# Fitting a Minibinder to the Helical Face of Psb27

The surface we are looking at is mostly helix. Threonines, a serine and an asparagine line its middle, with a pair of arginines at one end and, at the other, a patch of tyrosine, proline and leucine ringed by positive charge. It belongs to Psb27, a photosystem II lipoprotein from Synechocystis sp., and our 64-residue minibinder lays two helices across it.

The target sequence is: CDSGTGLTGNYSQDTLTVIATLREAIDLPQDAPNRQEVQDTARGQINDYISRYRRKGDAGGLKSFTTMQTALNSLAGYYTSYGARPIPEKLKKRLQLEFTQAERSIERGV

The starting binder is: DSERERIVRIFLDMFRRQANFARDVLRDADDGDDDEETRIILRIILDSMRRDFDWFVDRLRDEQ

Modelled complex:
Amino acid sequence: CDSGTGLTGNYSQDTLTVIATLREAIDLPQDAPNRQEVQDTARGQINDYISRYRRKGDAGGLKSFTTMQTALNSLAGYYTSYGARPIPEKLKKRLQLEFTQAERSIERGV
Amino acid sequence: DSERERIVRIFLDMFRRQANFARDVLRDADDGDDDEETRIILRIILDSMRRDFDWFVDRLRDEQ
Repeated sequence: CDSGTGLTGNYSQDTLTVIATLREAIDLPQDAPNRQEVQDTARGQINDYISRYRRKGDAGGLKSFTTMQTALNSLAGYYTSYGARPIPEKLKKRLQLEFTQAERSIERGV
Repeated sequence: DSERERIVRIFLDMFRRQANFARDVLRDADDGDDDEETRIILRIILDSMRRDFDWFVDRLRDEQ
């Protein structure tokens, strides 16, 4: 299949899908037998999401997009450089806060 | 507001978010000795800020 990432091209739907996947990925125990698979899926969704929405005018002006961009860039940096290590707790808590803010922004249309 | 002004406002918001996070991380580090974790988080923040800046420059170029 073409993408395999589960993204559709609908901004609100794709944002919520990515948030759900990433919440699961960052809570995954270090010992989880599927850890690598979950992180690979998360990386693919991050890359696809950024590629789709990086330049879109409406998405680029939304508070939800600003929140997602900062969160996804931080998580991508973690996976790129430190993915074999346990996720720092302060980073995980910040990501969870940002995901909640993005969800609320989508509900309000901002 | 012009599109250029909107792009600047988005970047400043992203910058403020990352600066506040870095400040909070440093404040917590002053209370404890989490030097390795602090270095990792700060490197992640700096990498994220560079990616945000690259987005900003690219978007301003599109408005030339």

All structures and binding changes here are computed, and none has been checked by measurement. Each variant makes one or more swaps in the best design so far, which we call the template.

## The central helix and its flanks

We begin with Ser48Ala, on the binder's second helix, where the serine rests against the target's Asn73. The predicted verdict on binding is favorable, and this variant becomes the template. Alanine touches both Asn73 and Ser74 of the target. It probably helps by favoring a helix and sparing the cost of burying a hydroxyl.

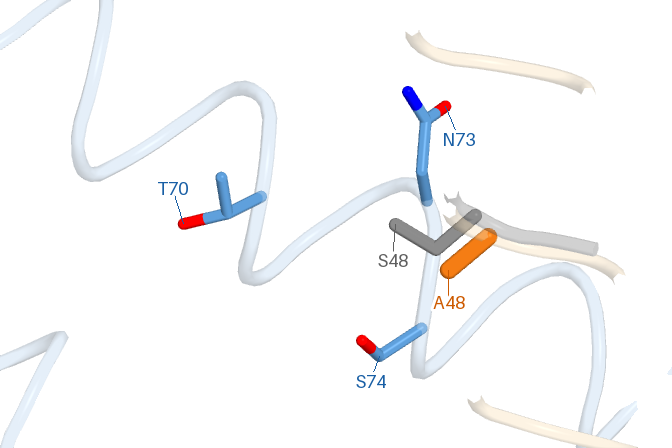
Ser48Ala is shown with the old side chain in gray, the new one in orange, and target residues Thr70, Asn73 and Ser74 in blue. These views use one predicted model apiece and draw its polar contacts as dashes; the description keeps to bonds found in a majority of the models.

Near the end of the same helix, Asp62Glu lengthens an acid that pairs with the target's Arg55. Against the template, the swap is predicted to give a slightly better binder, and we keep it. Glutamate forms salt bridges with the target's Arg54 as well as Arg55, presumably thanks to its extra reach.

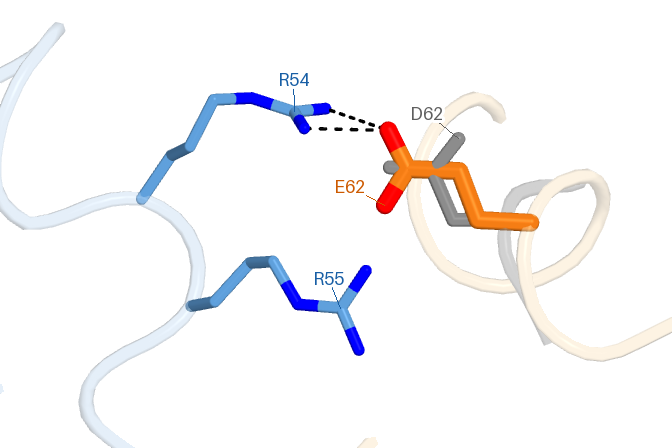
Asp62Glu appears beside the target's Arg54 and Arg55.

Now take Phe21Gln with Glu36Gln. The phenylalanine, on the first helix, lies against the target's Lys90, Leu91 and Arg94, while the glutamate, on the second, pairs with Arg85. The model suggests that affinity ends up far lower, so the template stands. Gln21 hydrogen-bonds to the target's Glu98 but leaves Lys90 and Leu91, and Gln36 gives up the salt bridge. Lost hydrophobic cover is a plausible cause, though the swaps are not separated.

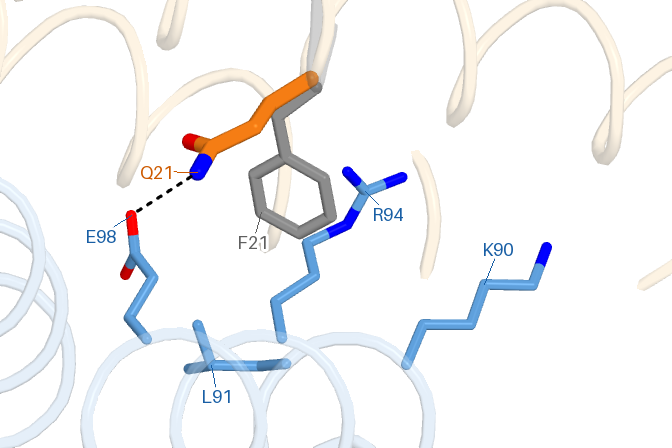
Phe21Gln is drawn with the target's Lys90, Leu91, Arg94 and Glu98.

Asp52Tyr replaces a second-helix residue that hydrogen-bonds to the target's Asn73. This variant is expected to associate far less readily than the template, and we set it aside. Tyrosine presses on the target's Thr70 and Asn73 and bonds to the Thr70 backbone, but the binder's Arg6 and Ile10 lose contacts. The ring may be bulky enough to shift the whole binder.

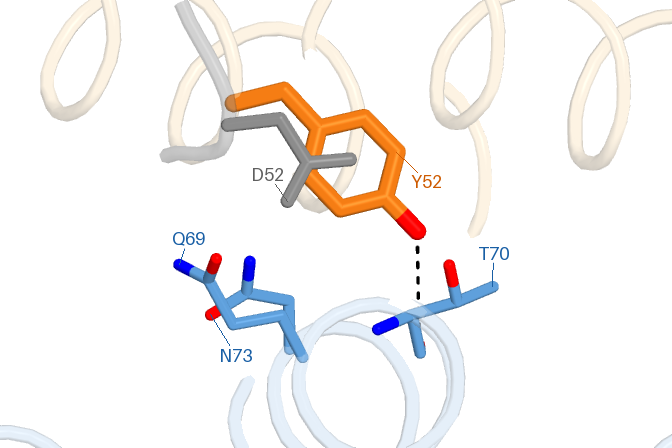
Asp52Tyr sits among the target's Gln69, Thr70 and Asn73.

Arg6Met and Arg43Phe remove an arginine from each binder helix. Arg6 bonds to the backbone of the target's Asp58 and touches Leu62, while Arg43 leans on Tyr82. The computed verdict is neutral, and the template stays. Methionine meets the target's Gly57, Asp58 and Leu62, and phenylalanine meets Ser81 and Tyr82. Neither arginine seems essential.

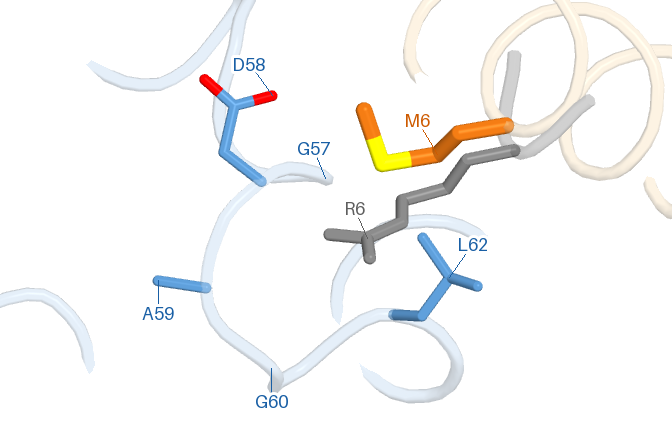
Arg6Met is shown near the target's Gly57, Asp58, Ala59, Gly60 and Leu62.

Ile44His, Trp55His and Asp58Gln all fall on the binder's second helix. The isoleucine nestles among the target's Ser74, Tyr78, Tyr82 and Leu91. The tryptophan touches its Phe65 and bonds to the backbone of Arg54, a residue the aspartate only grazes. We are predicted to get a far poorer binder, and keep none of these swaps. The model cannot place this variant reliably, so we have no new contacts to read. Burying a polar histidine in the isoleucine's largely hydrophobic niche is one suspect.

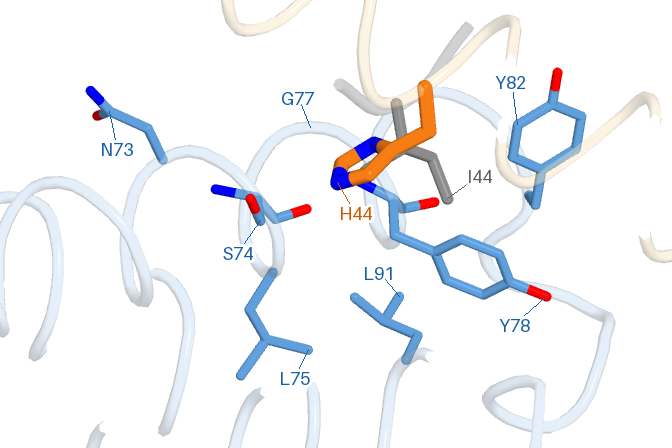
Ile44His is drawn with target residues including Ser74, Tyr78, Tyr82 and Leu91.

## Along the binder's first helix

Consider Arg6Val, Ile10Asn and Phe21Trp together. On the target, the arginine contacts Asp58 and Leu62, the isoleucine Gly57, Leu62 and Phe65, and the phenylalanine Lys90, Leu91 and Arg94. Modelled affinity comes out lower, and the template is unchanged. Valine now touches the target's Gly61, asparagine bonds to the Gly60 backbone and meets Thr66, and tryptophan trades Lys90 for Ser74. A polar residue in the isoleucine's place may be unsettling the helix, but we cannot assign blame.

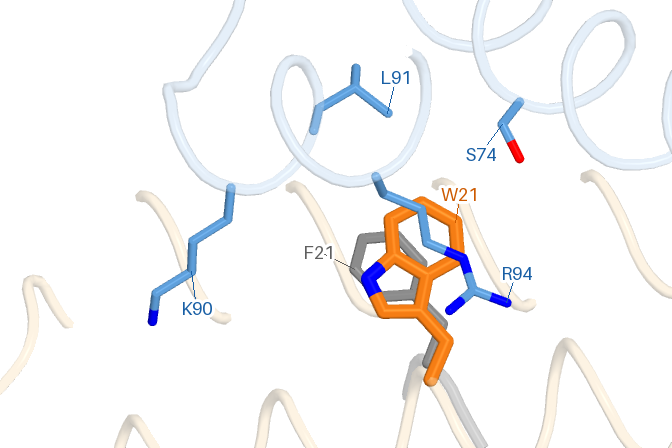
Phe21Trp appears with the target's Ser74, Lys90, Leu91 and Arg94.

Ile10Ala trims that same isoleucine, alongside Met14Arg and Glu37Asp. The methionine lies on the target's Gln69 and Thr70, and the second-helix glutamate on Pro88. This variant is predicted to associate about as readily as the template, and is not adopted. Alanine touches the target's Asp58, and Asp37 adds a salt bridge to Arg85. Arg14 pairs with the target's Asp58 but also approaches the positive Arg54, so gains and costs may cancel.

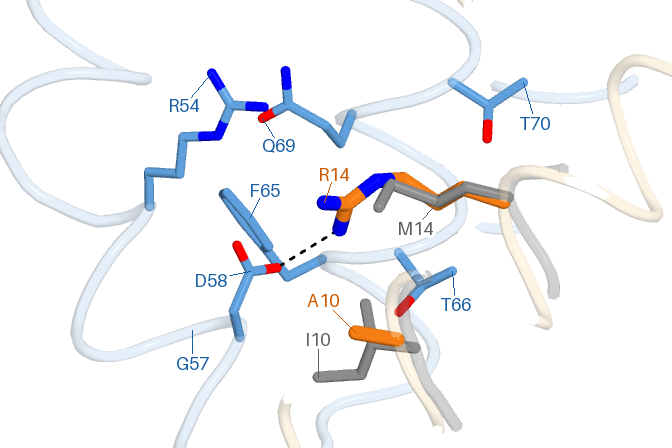
Met14Arg and Ile10Ala are shown with the target's Arg54, Gly57, Asp58, Phe65, Thr66, Gln69 and Thr70.

What about Met14Tyr alone, again over the target's Gln69 and Thr70? The predicted verdict is strongly unfavorable, so methionine stays. Tyrosine keeps those neighbors and adds a hydrogen bond to the target's Asn73, yet the binder's Arg6 and Ile10 lose contacts. Perhaps a rigid ring cannot adapt where flexible methionine or arginine can.

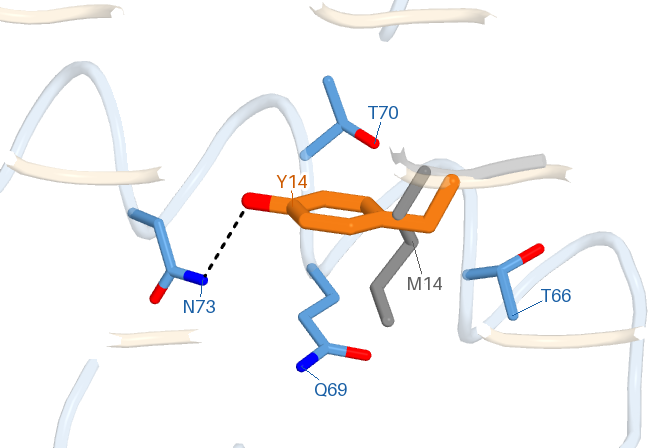
Met14Tyr is drawn beside the target's Thr66, Gln69, Thr70 and Asn73.

## The Leu91 patch and the threonines

On the second helix, Ile41Leu comes with Asp47Ser. The isoleucine touches the target's Pro88 and Lys90, and the aspartate just brushes Gly77. The pair is predicted to make a better binder, and gives us a new template. Leucine keeps the old contacts and also reaches the target's Leu91, while serine remains peripheral. A snugger hydrophobic fit is the likely reason, although removing the charge could contribute.

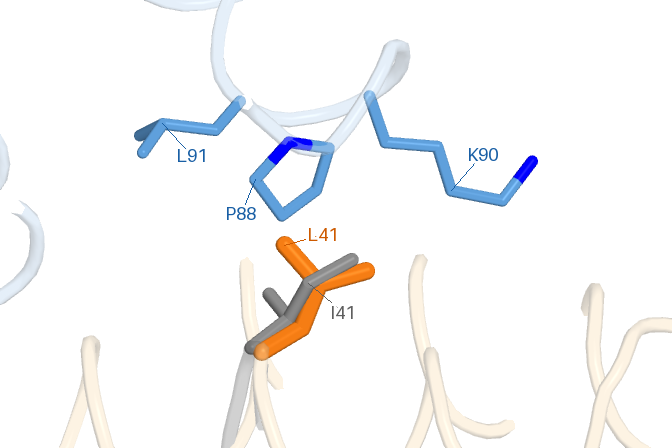
Ile41Leu appears against the target's Pro88, Lys90 and Leu91.

Next come Ile10Ala, Gln18Met and Asp52Gln. The isoleucine rests on the target's Gly57 and Phe65, the first-helix glutamine bonds to the Thr70 backbone, and the aspartate bonds to Asn73. The model suggests slightly higher affinity, and all three carry forward. Methionine touches the target's Thr70 without the hydrogen bond, and Ala10 and Gln52 make only glancing contact. The binder's Asp13 and Met14 engage the target's Thr66 more closely, but the contacts do not clearly explain the gain.

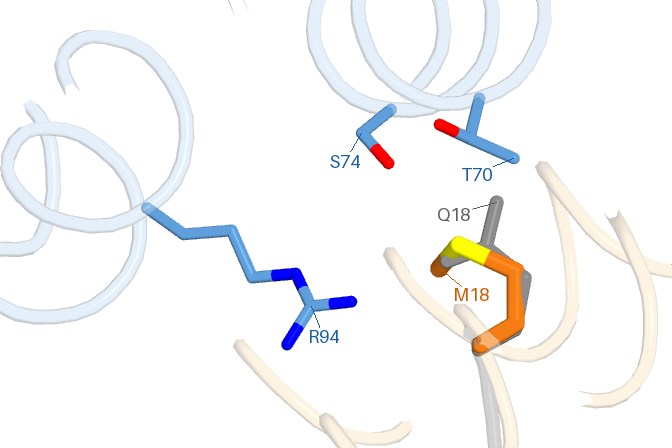
Gln18Met is shown with the target's Thr70, Ser74 and Arg94.

Asp13Glu lengthens the first-helix acid that now hydrogen-bonds to the target's Thr66. We expect this variant to associate about as readily as the template, which keeps its aspartate. Glutamate still touches the threonine but drops the bond, suggesting that this bond is worth little.

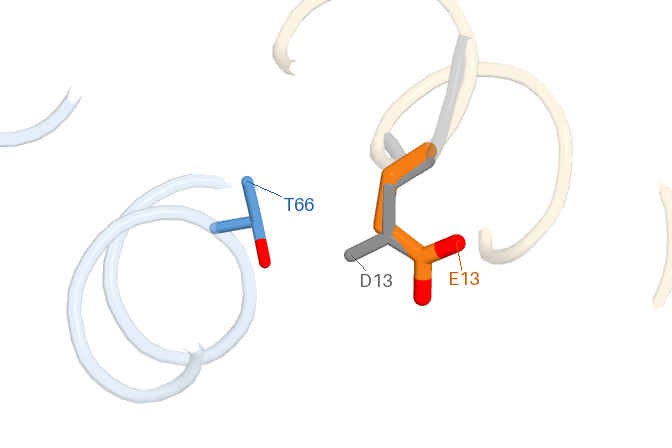
Asp13Glu is drawn next to the target's Thr66.

Met18Gln restores the earlier glutamine, together with Asp24Glu and Glu36Asp. The methionine sits on the target's Thr70, the first-helix aspartate skims Arg94, and the glutamate pairs with Arg85. The computed verdict is slightly favorable, and this becomes the template. Gln18 bonds to the target's Thr70 backbone and to Ser74, while neither new acid holds a lasting contact. Those hydrogen bonds may supply the gain, but glutamine's removal also accompanied a slight improvement, so its own value is uncertain.

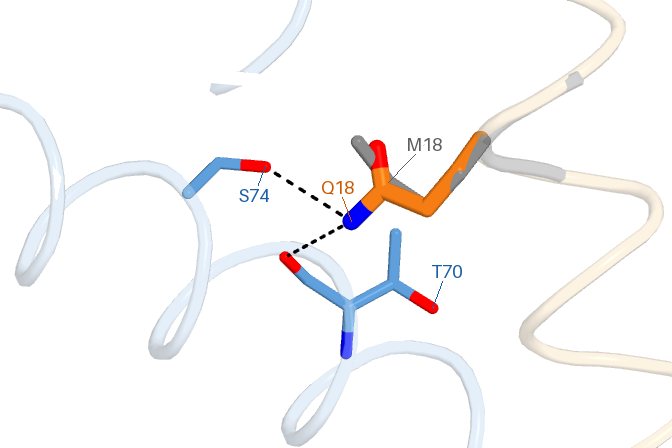
Met18Gln appears beside the target's Thr70 and Ser74.

## The basic rim and the surface around Asn73

In the loop between the binder's helices, Asp33Gly replaces an acid paired with the target's Lys90. Binding is predicted to be essentially unchanged, and the template stays. Glycine makes no persistent contact with the target. The salt bridge probably adds little, as is common where water competes for the charges.

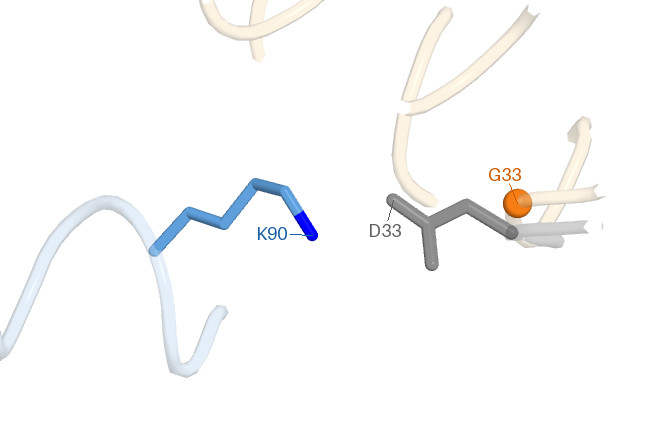
Asp33Gly is shown near the target's Lys90.

Ile40Met, Ala48Gln and Arg51His run along the second helix. The isoleucine lies on the target's Tyr82 and Arg85, the alanine on Asn73 and Ser74, and the arginine on Asn73 and Ala76, with a bond to Thr80. The model puts affinity far lower, so we discard the set. Methionine adds the target's Pro88, glutamine adds Thr70, and histidine retains only Asn73. Crowding at binder position 48 would fit the earlier preference for alanine, though the arginine's lost contacts could matter too.

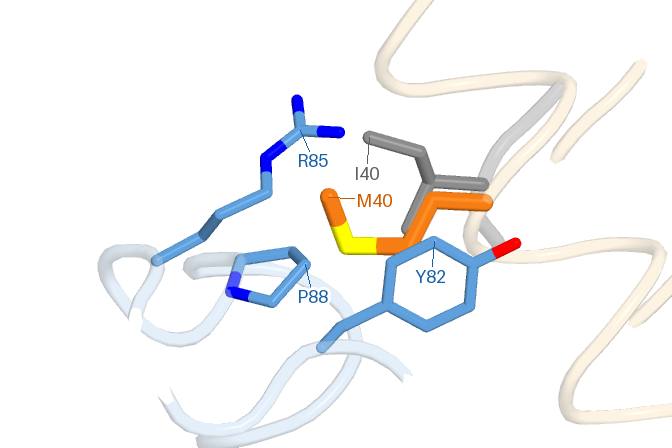
Ile40Met is drawn with the target's Tyr82, Arg85 and Pro88.

Asp13Glu returns with Glu37Asp and Gln52Glu, at positions touching the target's Thr66, Pro88 and Asn73, respectively. The variant is predicted to associate about as readily as the template, and is not kept. Glu52 bonds to the target's Asn73 and touches Thr70, while Glu13 loses its hydrogen bond and Asp37 nearly leaves the proline. These small changes may offset one another.

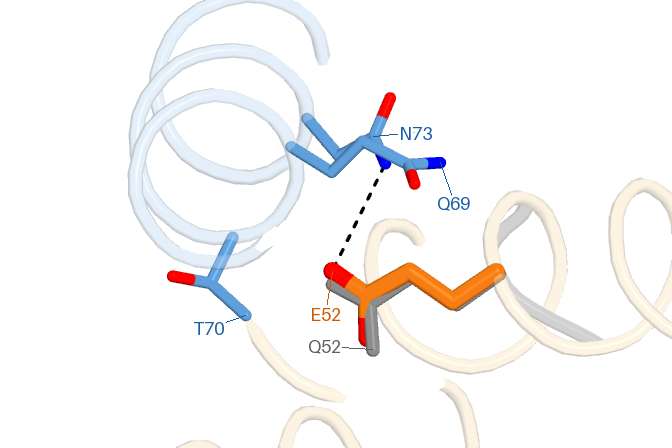
Gln52Glu appears among the target's Gln69, Thr70 and Asn73.

Phe21Trp, now on its own, enlarges the ring lying over the target's Lys90, Leu91 and Arg94. The predicted verdict is neutral, and phenylalanine stays. Tryptophan still covers the target's Leu91 and Arg94, so either aromatic seems to serve. That hints that Arg6Val or Ile10Asn caused the earlier decline, although the template has since changed.

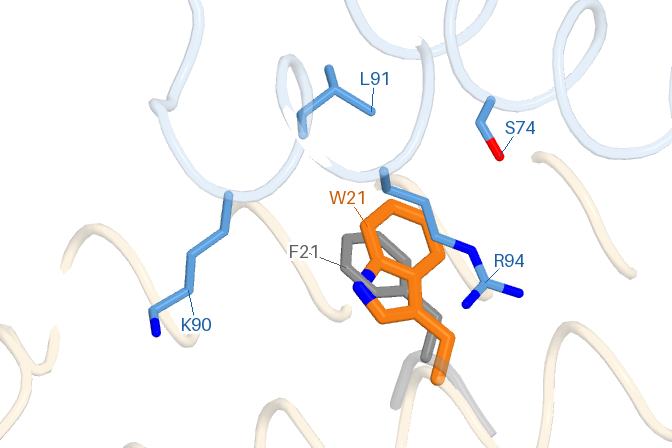
Phe21Trp is shown against the target's Ser74, Lys90, Leu91 and Arg94.

## The interface as a whole

The best design is the template produced by Met18Gln, Asp24Glu and Glu36Asp, and it is predicted to bind far better than the start, with a confidently modelled interface. Altogether it carries Ile10Ala, Asp24Glu, Glu36Asp, Ile41Leu, Asp47Ser, Ser48Ala, Asp52Gln and Asp62Glu.

Its sequence is: DSERERIVRAFLDMFRRQANFAREVLRDADDGDDDDETRILLRIILSAMRRQFDWFVDRLREEQ

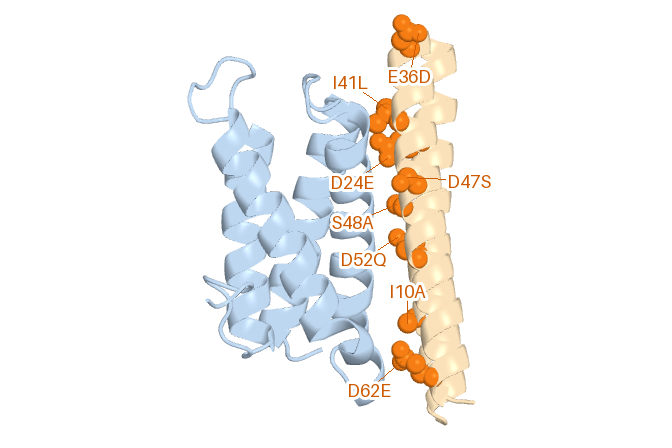
The whole complex shows the target in pale blue and the binder in pale orange, with side chains that differ from the start as orange spheres.

So what does Psb27 want from a binder? The predictions favor hydrophobic cover for its Tyr78, Tyr82, Pro88 and Leu91, supplied by an aromatic ring at binder position 21 together with Ile40, Leu41 and Ile44. Over the target's central helix they favor a close fit, with a small alanine at binder position 48, a flexible chain such as methionine at 14, and a modest polar residue at 52. Near the target's Arg54 and Arg55, they slightly prefer glutamate to aspartate at binder position 62. The binder's Arg51 and Trp55 look worth keeping, though neither is tested alone, while positions 13 and 33 appear more forgiving.

The predictions argue against tyrosine at binder positions 14 and 52, even when it makes a new hydrogen bond. Less certainly, because those swaps come in groups, they also disfavor polar residues at 21 and 44 and a long side chain at 48.